# Designing a minibinder for a DUF3144 domain-containing protein

The target is a DUF3144 domain-containing protein from Thalassomonas.

Target sequence: MSESTPTPNEKAAAKSTPSETPDKEKASEVAEKDTAKQLKADMLQLCDDFAQFNEECAFVCDAFASIVREPETLDDPTIAGFSHYSIWLKEQVESFKERIYEAQRSLNR

Starting binder: SEEELEEEIREKERRDFFISLARALLRVHLLREGRISEEEFERIVEELERAESPEEVLRLARRYLRRFGSPRTARILRRV

Structure prediction before any mutation:
Amino acid sequence: MSESTPTPNEKAAAKSTPSETPDKEKASEVAEKDTAKQLKADMLQLCDDFAQFNEECAFVCDAFASIVREPETLDDPTIAGFSHYSIWLKEQVESFKERIYEAQRSLNR
Amino acid sequence: SEEELEEEIREKERRDFFISLARALLRVHLLREGRISEEEFERIVEELERAESPEEVLRLARRYLRRFGSPRTARILRRV
């Protein structure tokens, strides 16, 4: 039984080019690790940016509530600021939506 | 460039807006509640006007609200 036919595995092993295959495999693994590391960093940045955005929104809402109760605190810079802030807020919400969808797409790759 | 000038103008306007909001918040919650004097309020506003960014204005305003604000103010202004 020790004379039994050689396995196909010996021929397949003899055909491989180990130096190229290991080098390609290592480069691919490094690229995948770099991509996963970048995704983790991007997610952390997104969470931090959203937390800061949430703080800014809360601040503006609190000030608005105070101004509505004390309208004498409303002045020209505040009026002009609300006009511009509404545009800025919409832009930030849209930007966060896009970043969240991109993160979702990156997870499903 | 024109785009850089427009962004600088928007950022300055955003800073000025946050200063005006901070002034309203501090007036209502600190000055009118008797937590600080008019002289203290004026000094705080001058510090806010020297802030270089909207983020600095927000940090300063929250610091003063935490330091001098009543427990009721803290409950009202609690972030989620």

All structures and binding effects here are model predictions, and experiments might show otherwise.

## Trial 1: R14Y and L21V

How do these swaps in the binder's first helix fare?

Prediction: The variant scores below the starting design, which remains the reference, the best design so far. Originally, R14 forms a salt bridge with target E56, while L21 nestles against target F59, V60, A63 and F82. Losing charge or reach could matter, but the variant cannot be placed reliably.

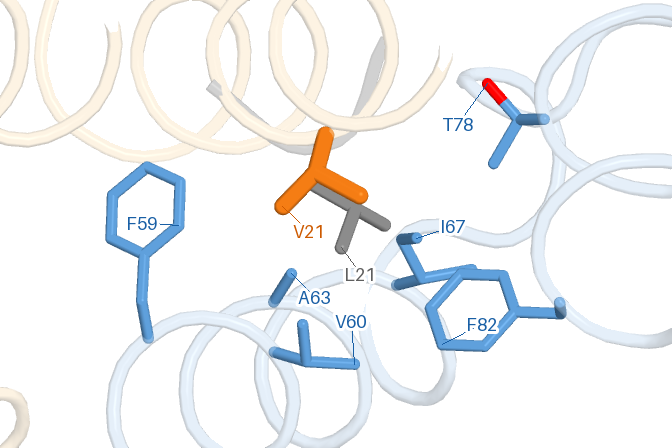
L21V near target F59, A63 and F82, with the old side chain gray, the new one orange and target residues blue. Dashes in these pictures mark polar contacts in a single prediction; only those that persist from model to model count as bonds in the text.

## Trial 2: E13N and F17L

What follows from shortening two side chains on that helix?

Prediction: The pair scores about level with the reference and is not kept. Position 13 has little contact to lose. L17 retains target G81 and Y85 but gives up T78 and F82.

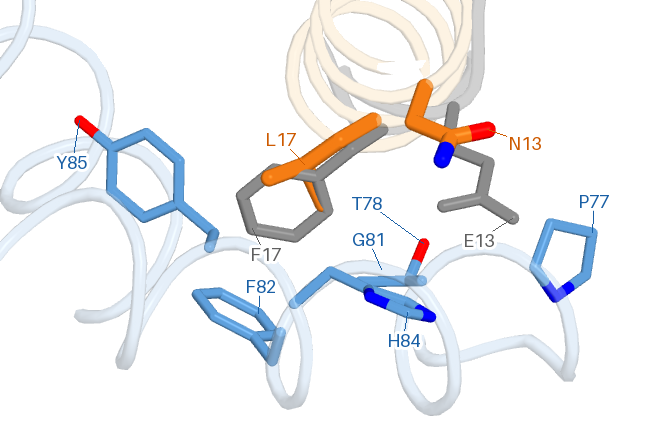
F17L and E13N near target G81, H84 and Y85.

## Trial 3: F17L and V28I

And if F17L comes with V28I?

Prediction: This version scores above the reference and replaces it. L17 behaves as before, while the longer I28 adds target T73 to its contacts with S66 and E70. That extra reach may help, though neither swap is tested alone.

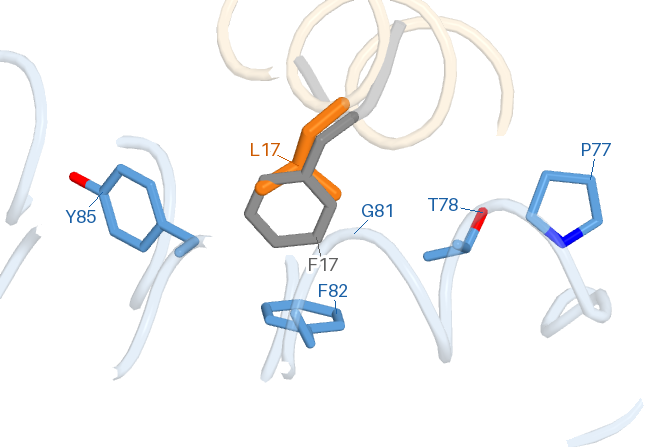
F17L near target G81, F82 and Y85.

## Trial 4: R10K, I28Y and R79Y

How does the binder take a lysine and two tyrosines?

Prediction: It scores far below the reference. The swaps alter two salt-bridge partners, R10 for target E91 and R79 for target E55, and put a bulky ring at 28. With no dependable binding arrangement, the cause stays open.

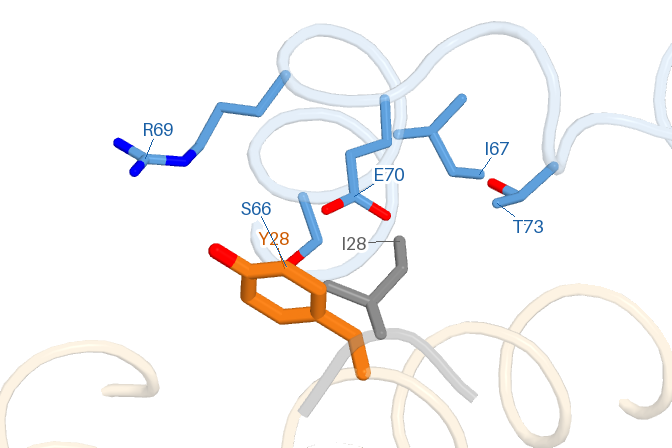
I28Y near target S66, E70 and T73.

## Trial 5: R14L and L25V

What do two smaller, nonpolar replacements do?

Prediction: The result scores far below the reference. Leucine cannot reproduce R14's salt bridge to target E56, and valine may fall short of target F59 and A63, which L25 touches. Both explanations are tentative, since the modelled placement is uncertain.

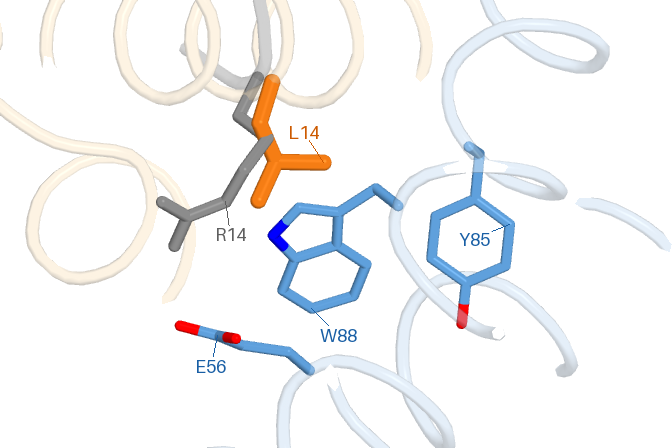
R14L near target E56, Y85 and W88.

## Trial 6: L58I

Does rearranging one side chain in the third helix matter?

Prediction: L58I scores above the reference and is carried forward. I58 still rests against target E56 and F59 but leaves target E55, and binder A22 now meets F59. Isoleucine's earlier branch may fit better, although the contacts offer no clear explanation.

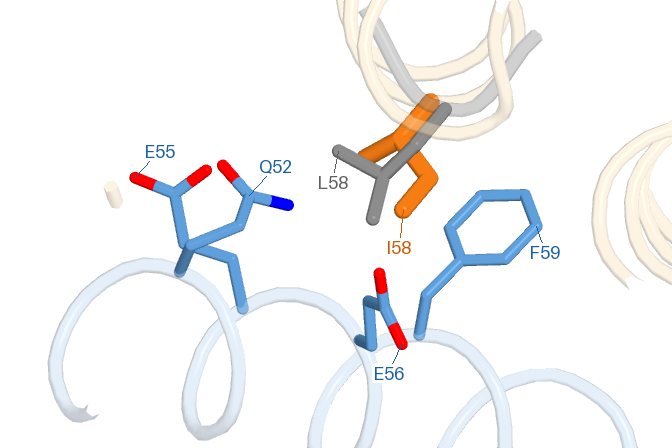
L58I near target E55, E56 and F59.

## Trial 7: H29Y

What happens when tyrosine replaces histidine on the first helix?

Prediction: This lone swap scores far below the reference. H29 touches and hydrogen-bonds to target S66, whereas Y29 bonds to target R69 instead. The compact histidine seems better matched to the nearby serine.

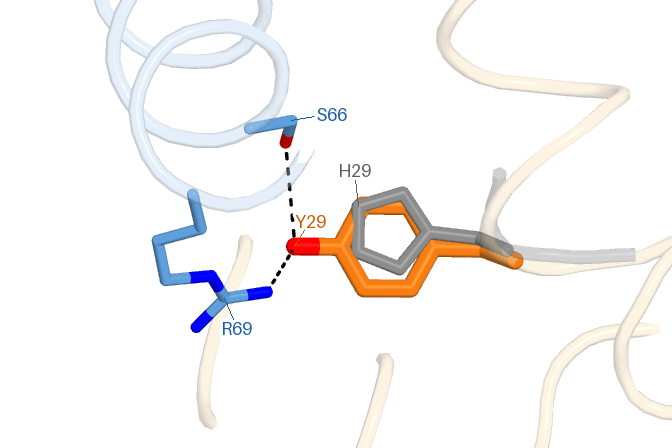
H29Y near target S66 and R69.

## Trial 8: F18P, L25I and E55A

How does this trio, spread over two helices, compare?

Prediction: It scores below the reference. F18 spans target E56, F59, V60 and Y85, but proline keeps only Y85 and may distort the helix. I25 gains target D62, and A55 removes a repulsion with target E56, evidently without compensating.

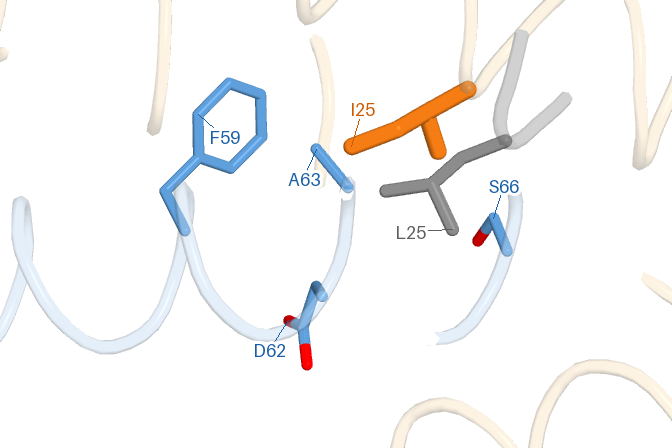
L25I near target F59, D62 and A63.

## Trial 9: L21F, R23D and E55D

What comes of one ring and two aspartates?

Prediction: The combination scores below the reference. F21 reaches target F59 and F82 but loses F64. D23 forfeits a faint contact with target D75, and D55 hydrogen-bonds to target Q52 while remaining near the like-charged E56. Added contacts need not mean a better fit.

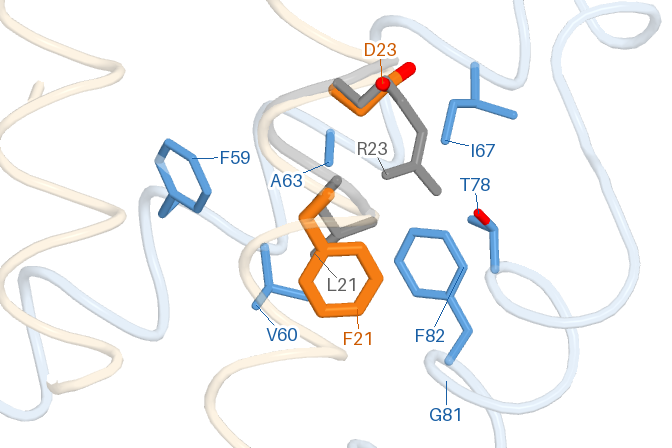
L21F and R23D near target F59, A63 and F82.

## Trial 10: E52R

Does reversing a charge in a binder loop register?

Prediction: E52R scores roughly even with the reference and is left out. Neither side chain holds a lasting contact with the target, which probably explains the indifference.

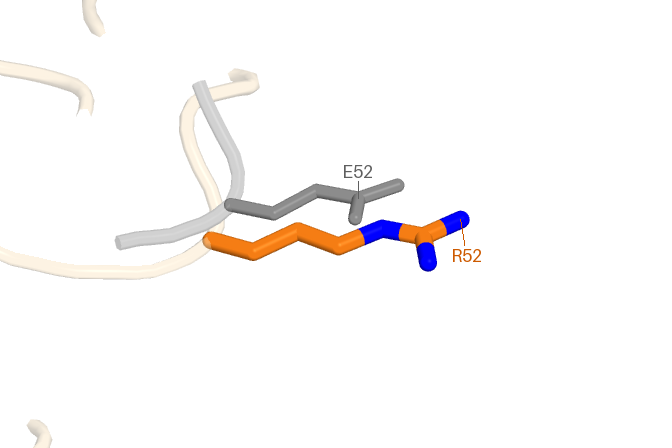
E52R, with no target residue close enough to draw.

## Trial 11: F18N and E55R

How does a polar residue at 18 fare alongside a charge reversal?

Prediction: Together they score below the reference. Binder R55 forms a salt bridge with target E55, and N18 hydrogen-bonds to target Y85, but position 18 loses target E56 and V60. The broad nonpolar ring may be worth more than these bonds.

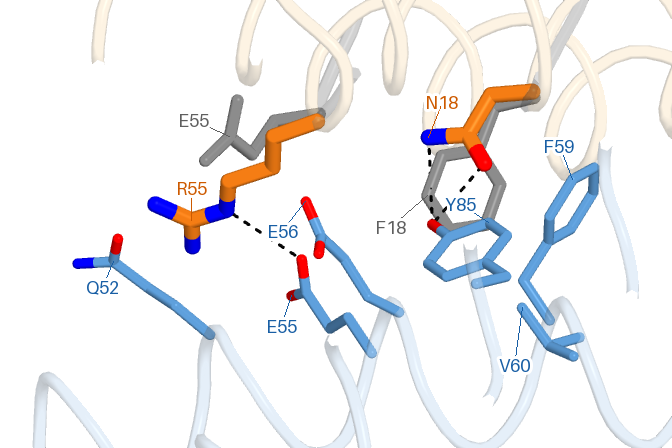
F18N and E55R near target E55, F59, V60 and Y85.

## Trial 12: L17N, F18Y and L77N

What if three nonpolar residues gain polar groups?

Prediction: The design scores below the reference. N17 and Y18 hydrogen-bond to target H84 and E56 respectively, yet both leave target Y85. Y18 also loses target F59, and N77 loses target D62. Again, polar bonds appear a poor trade for packing.

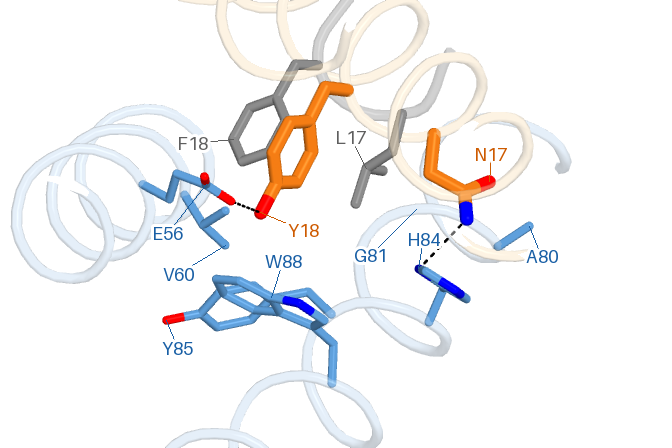
F18Y and L17N near target E56, H84 and Y85.

## Trial 13: E13L, P54V and I58F

Where do three hydrophobic replacements leave the binder?

Prediction: It scores far below the reference. L13 loses a hydrogen bond to target H84, V54 settles against target E56, and F58 shifts from target E56 to E55. The ring may crowd binder R62, which loses target F59, but no swap is isolated.

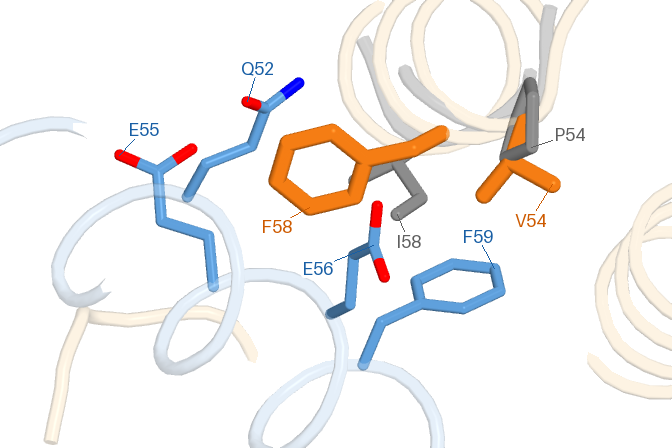
I58F and P54V near target E55, E56 and F59.

## Trial 14: L25F and R32Q

What about enlarging position 25 while neutralizing position 32?

Prediction: This pair scores far below the reference. F25 adds target D62 and S66, but Q32 gives up salt bridges to target E70 and E72. Binder R62 also loses its bridge to D62. Lost charge pairing and crowding are both plausible causes.

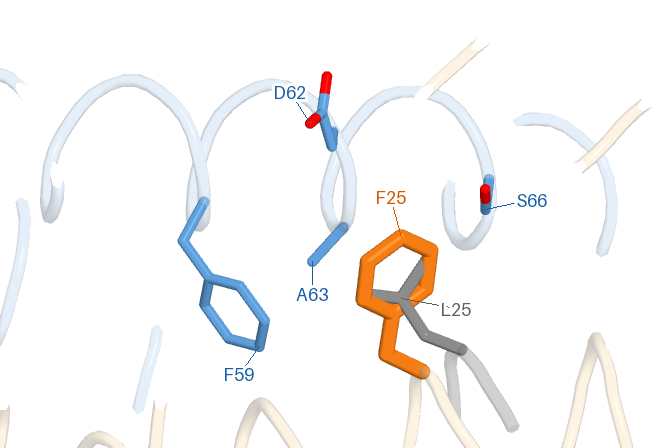
L25F near target F59, D62, A63 and S66.

## Trial 15: A24K and L77M

How do longer side chains at these two positions fare?

Prediction: They score above the reference, and both are kept. A24 touches only target I67. K24 also lies against target T78, hydrogen-bonds to the T73 backbone and forms a salt bridge with D75. M77 preserves contact with target D62, so lysine is the likelier, though unproven, contributor.

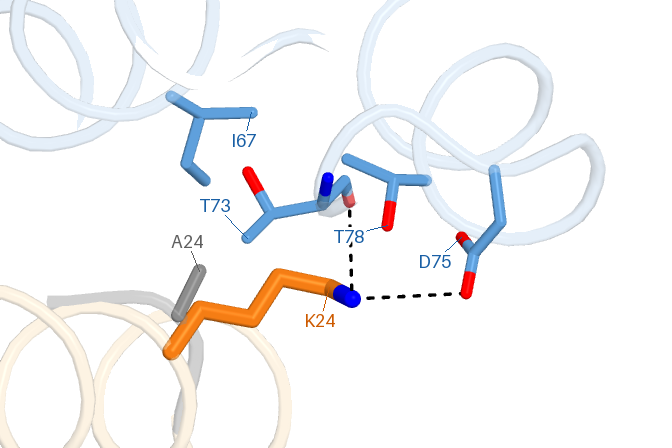
A24K near target I67, T73, D75 and T78.

## Trial 16: E13F, L17F and V80N

What do two phenylalanines and a terminal asparagine bring?

Prediction: The trio scores above the reference and takes its place. Position 13 goes from no stable contact to covering target G81, H84 and Y85. The restored F17 regains target F82, while N80 only grazes A58, which valine packed against. Glycine's lack of a side chain may leave room for both rings.

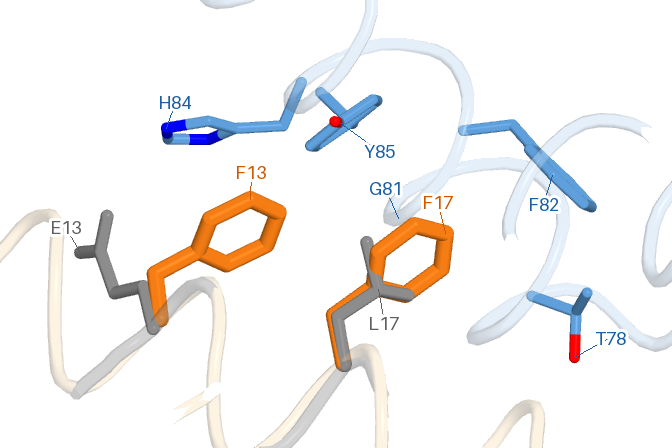
L17F and E13F near target G81, F82, H84 and Y85.

## Trial 17: L21D and A61F

How does an acid at 21 combine with a ring at 61?

Prediction: The variant scores far below the reference. D21 loses target F82 and puts a charge beside the nonpolar F59 and A63, which is probably costly. F61 touches only target F59, as alanine does, and binder K24 loses its bridge to target D75.

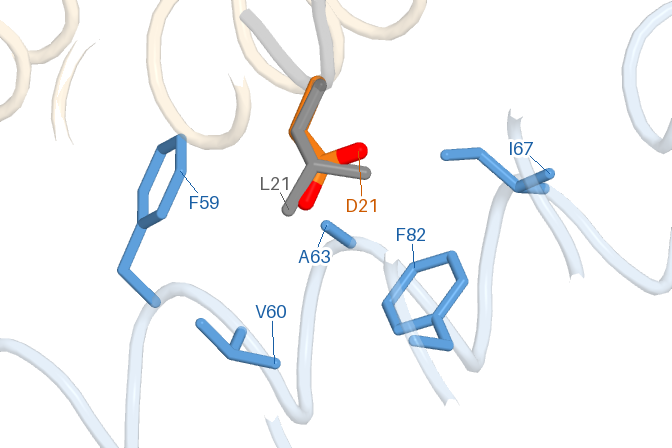
L21D near target F59, A63 and F82.

## Trial 18: L21Q and I28M

What about an uncharged polar residue at 21, with methionine at 28?

Prediction: These also score far below the reference. Q21 hydrogen-bonds to target T78 but abandons F59 and F82. M28 trades target I67 and T73 for R69. Both seem to fit their nonpolar surroundings less well.

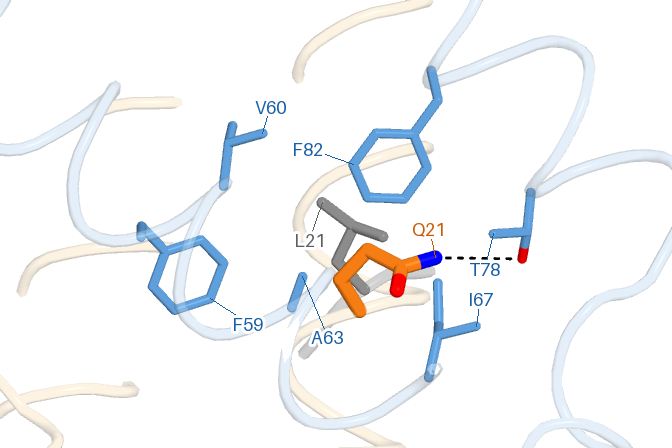
L21Q near target F59, A63, T78 and F82.

## Trial 19: K24L and A61V

How do branched nonpolar residues fare at these sites?

Prediction: The pair scores below the reference, which stands. L24 keeps lysine's packing and adds target L74, but loses the hydrogen bonds and the bridge to target D75. V61 retains target F59, while binder R62 loses both F59 and D62. Either swap could be responsible.

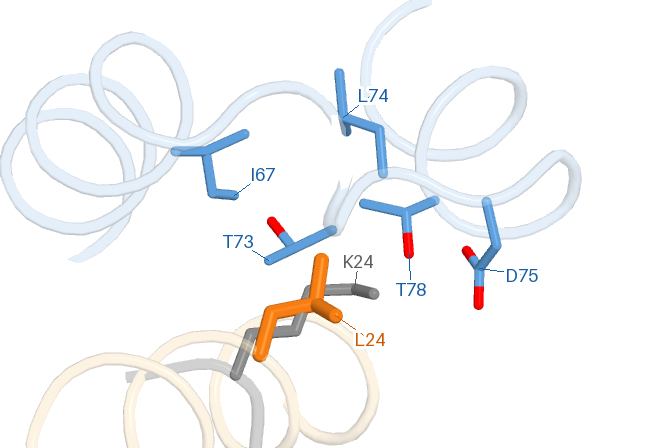
K24L near target I67, T73, D75 and T78.

## What this target wants

The best design comes from trial 16 and scores far above the start, with a confidently predicted interface. It carries E13F, A24K, V28I, L58I, L77M and V80N, with F17 back in place.

Final binder: SEEELEEEIREKFRRDFFISLARKLLRIHLLREGRISEEEFERIVEELERAESPEEVIRLARRYLRRFGSPRTARIMRRN

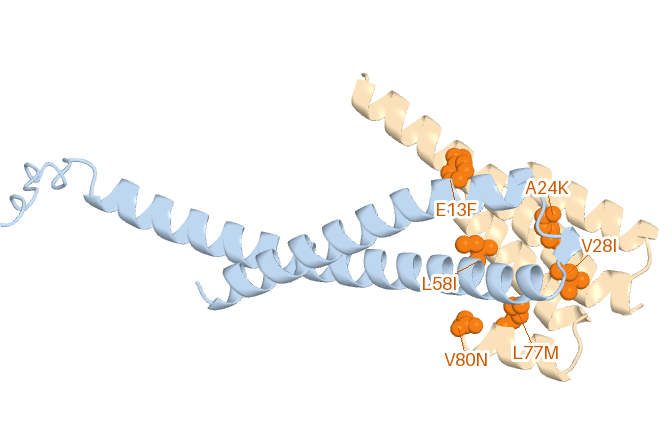
The whole final complex, with the target pale blue, the binder pale orange and side chains differing from the start as orange spheres.

The predictions favor a hydrophobic face on the binder's first helix. F13 and F17 cover target G81 and Y85, while F18, L21 and L25 gather around target F59, joined by I58 and A61 from the third helix. I28 sits against target I67 and T73.

Around that face, they favor positive side chains meeting the target's acids: R10 with E91, R14 with E56, K24 with D75, R32 with E70 and E72, and R62 with D62. Binder H29 supplies a hydrogen bond to target S66.

They disfavor tyrosine at 29 and, less certainly because the swaps come in groups, polar residues or proline at 18, replacements for L21 or L25, rings at 28 or 58, and removing the charge at 14, 24 or 32.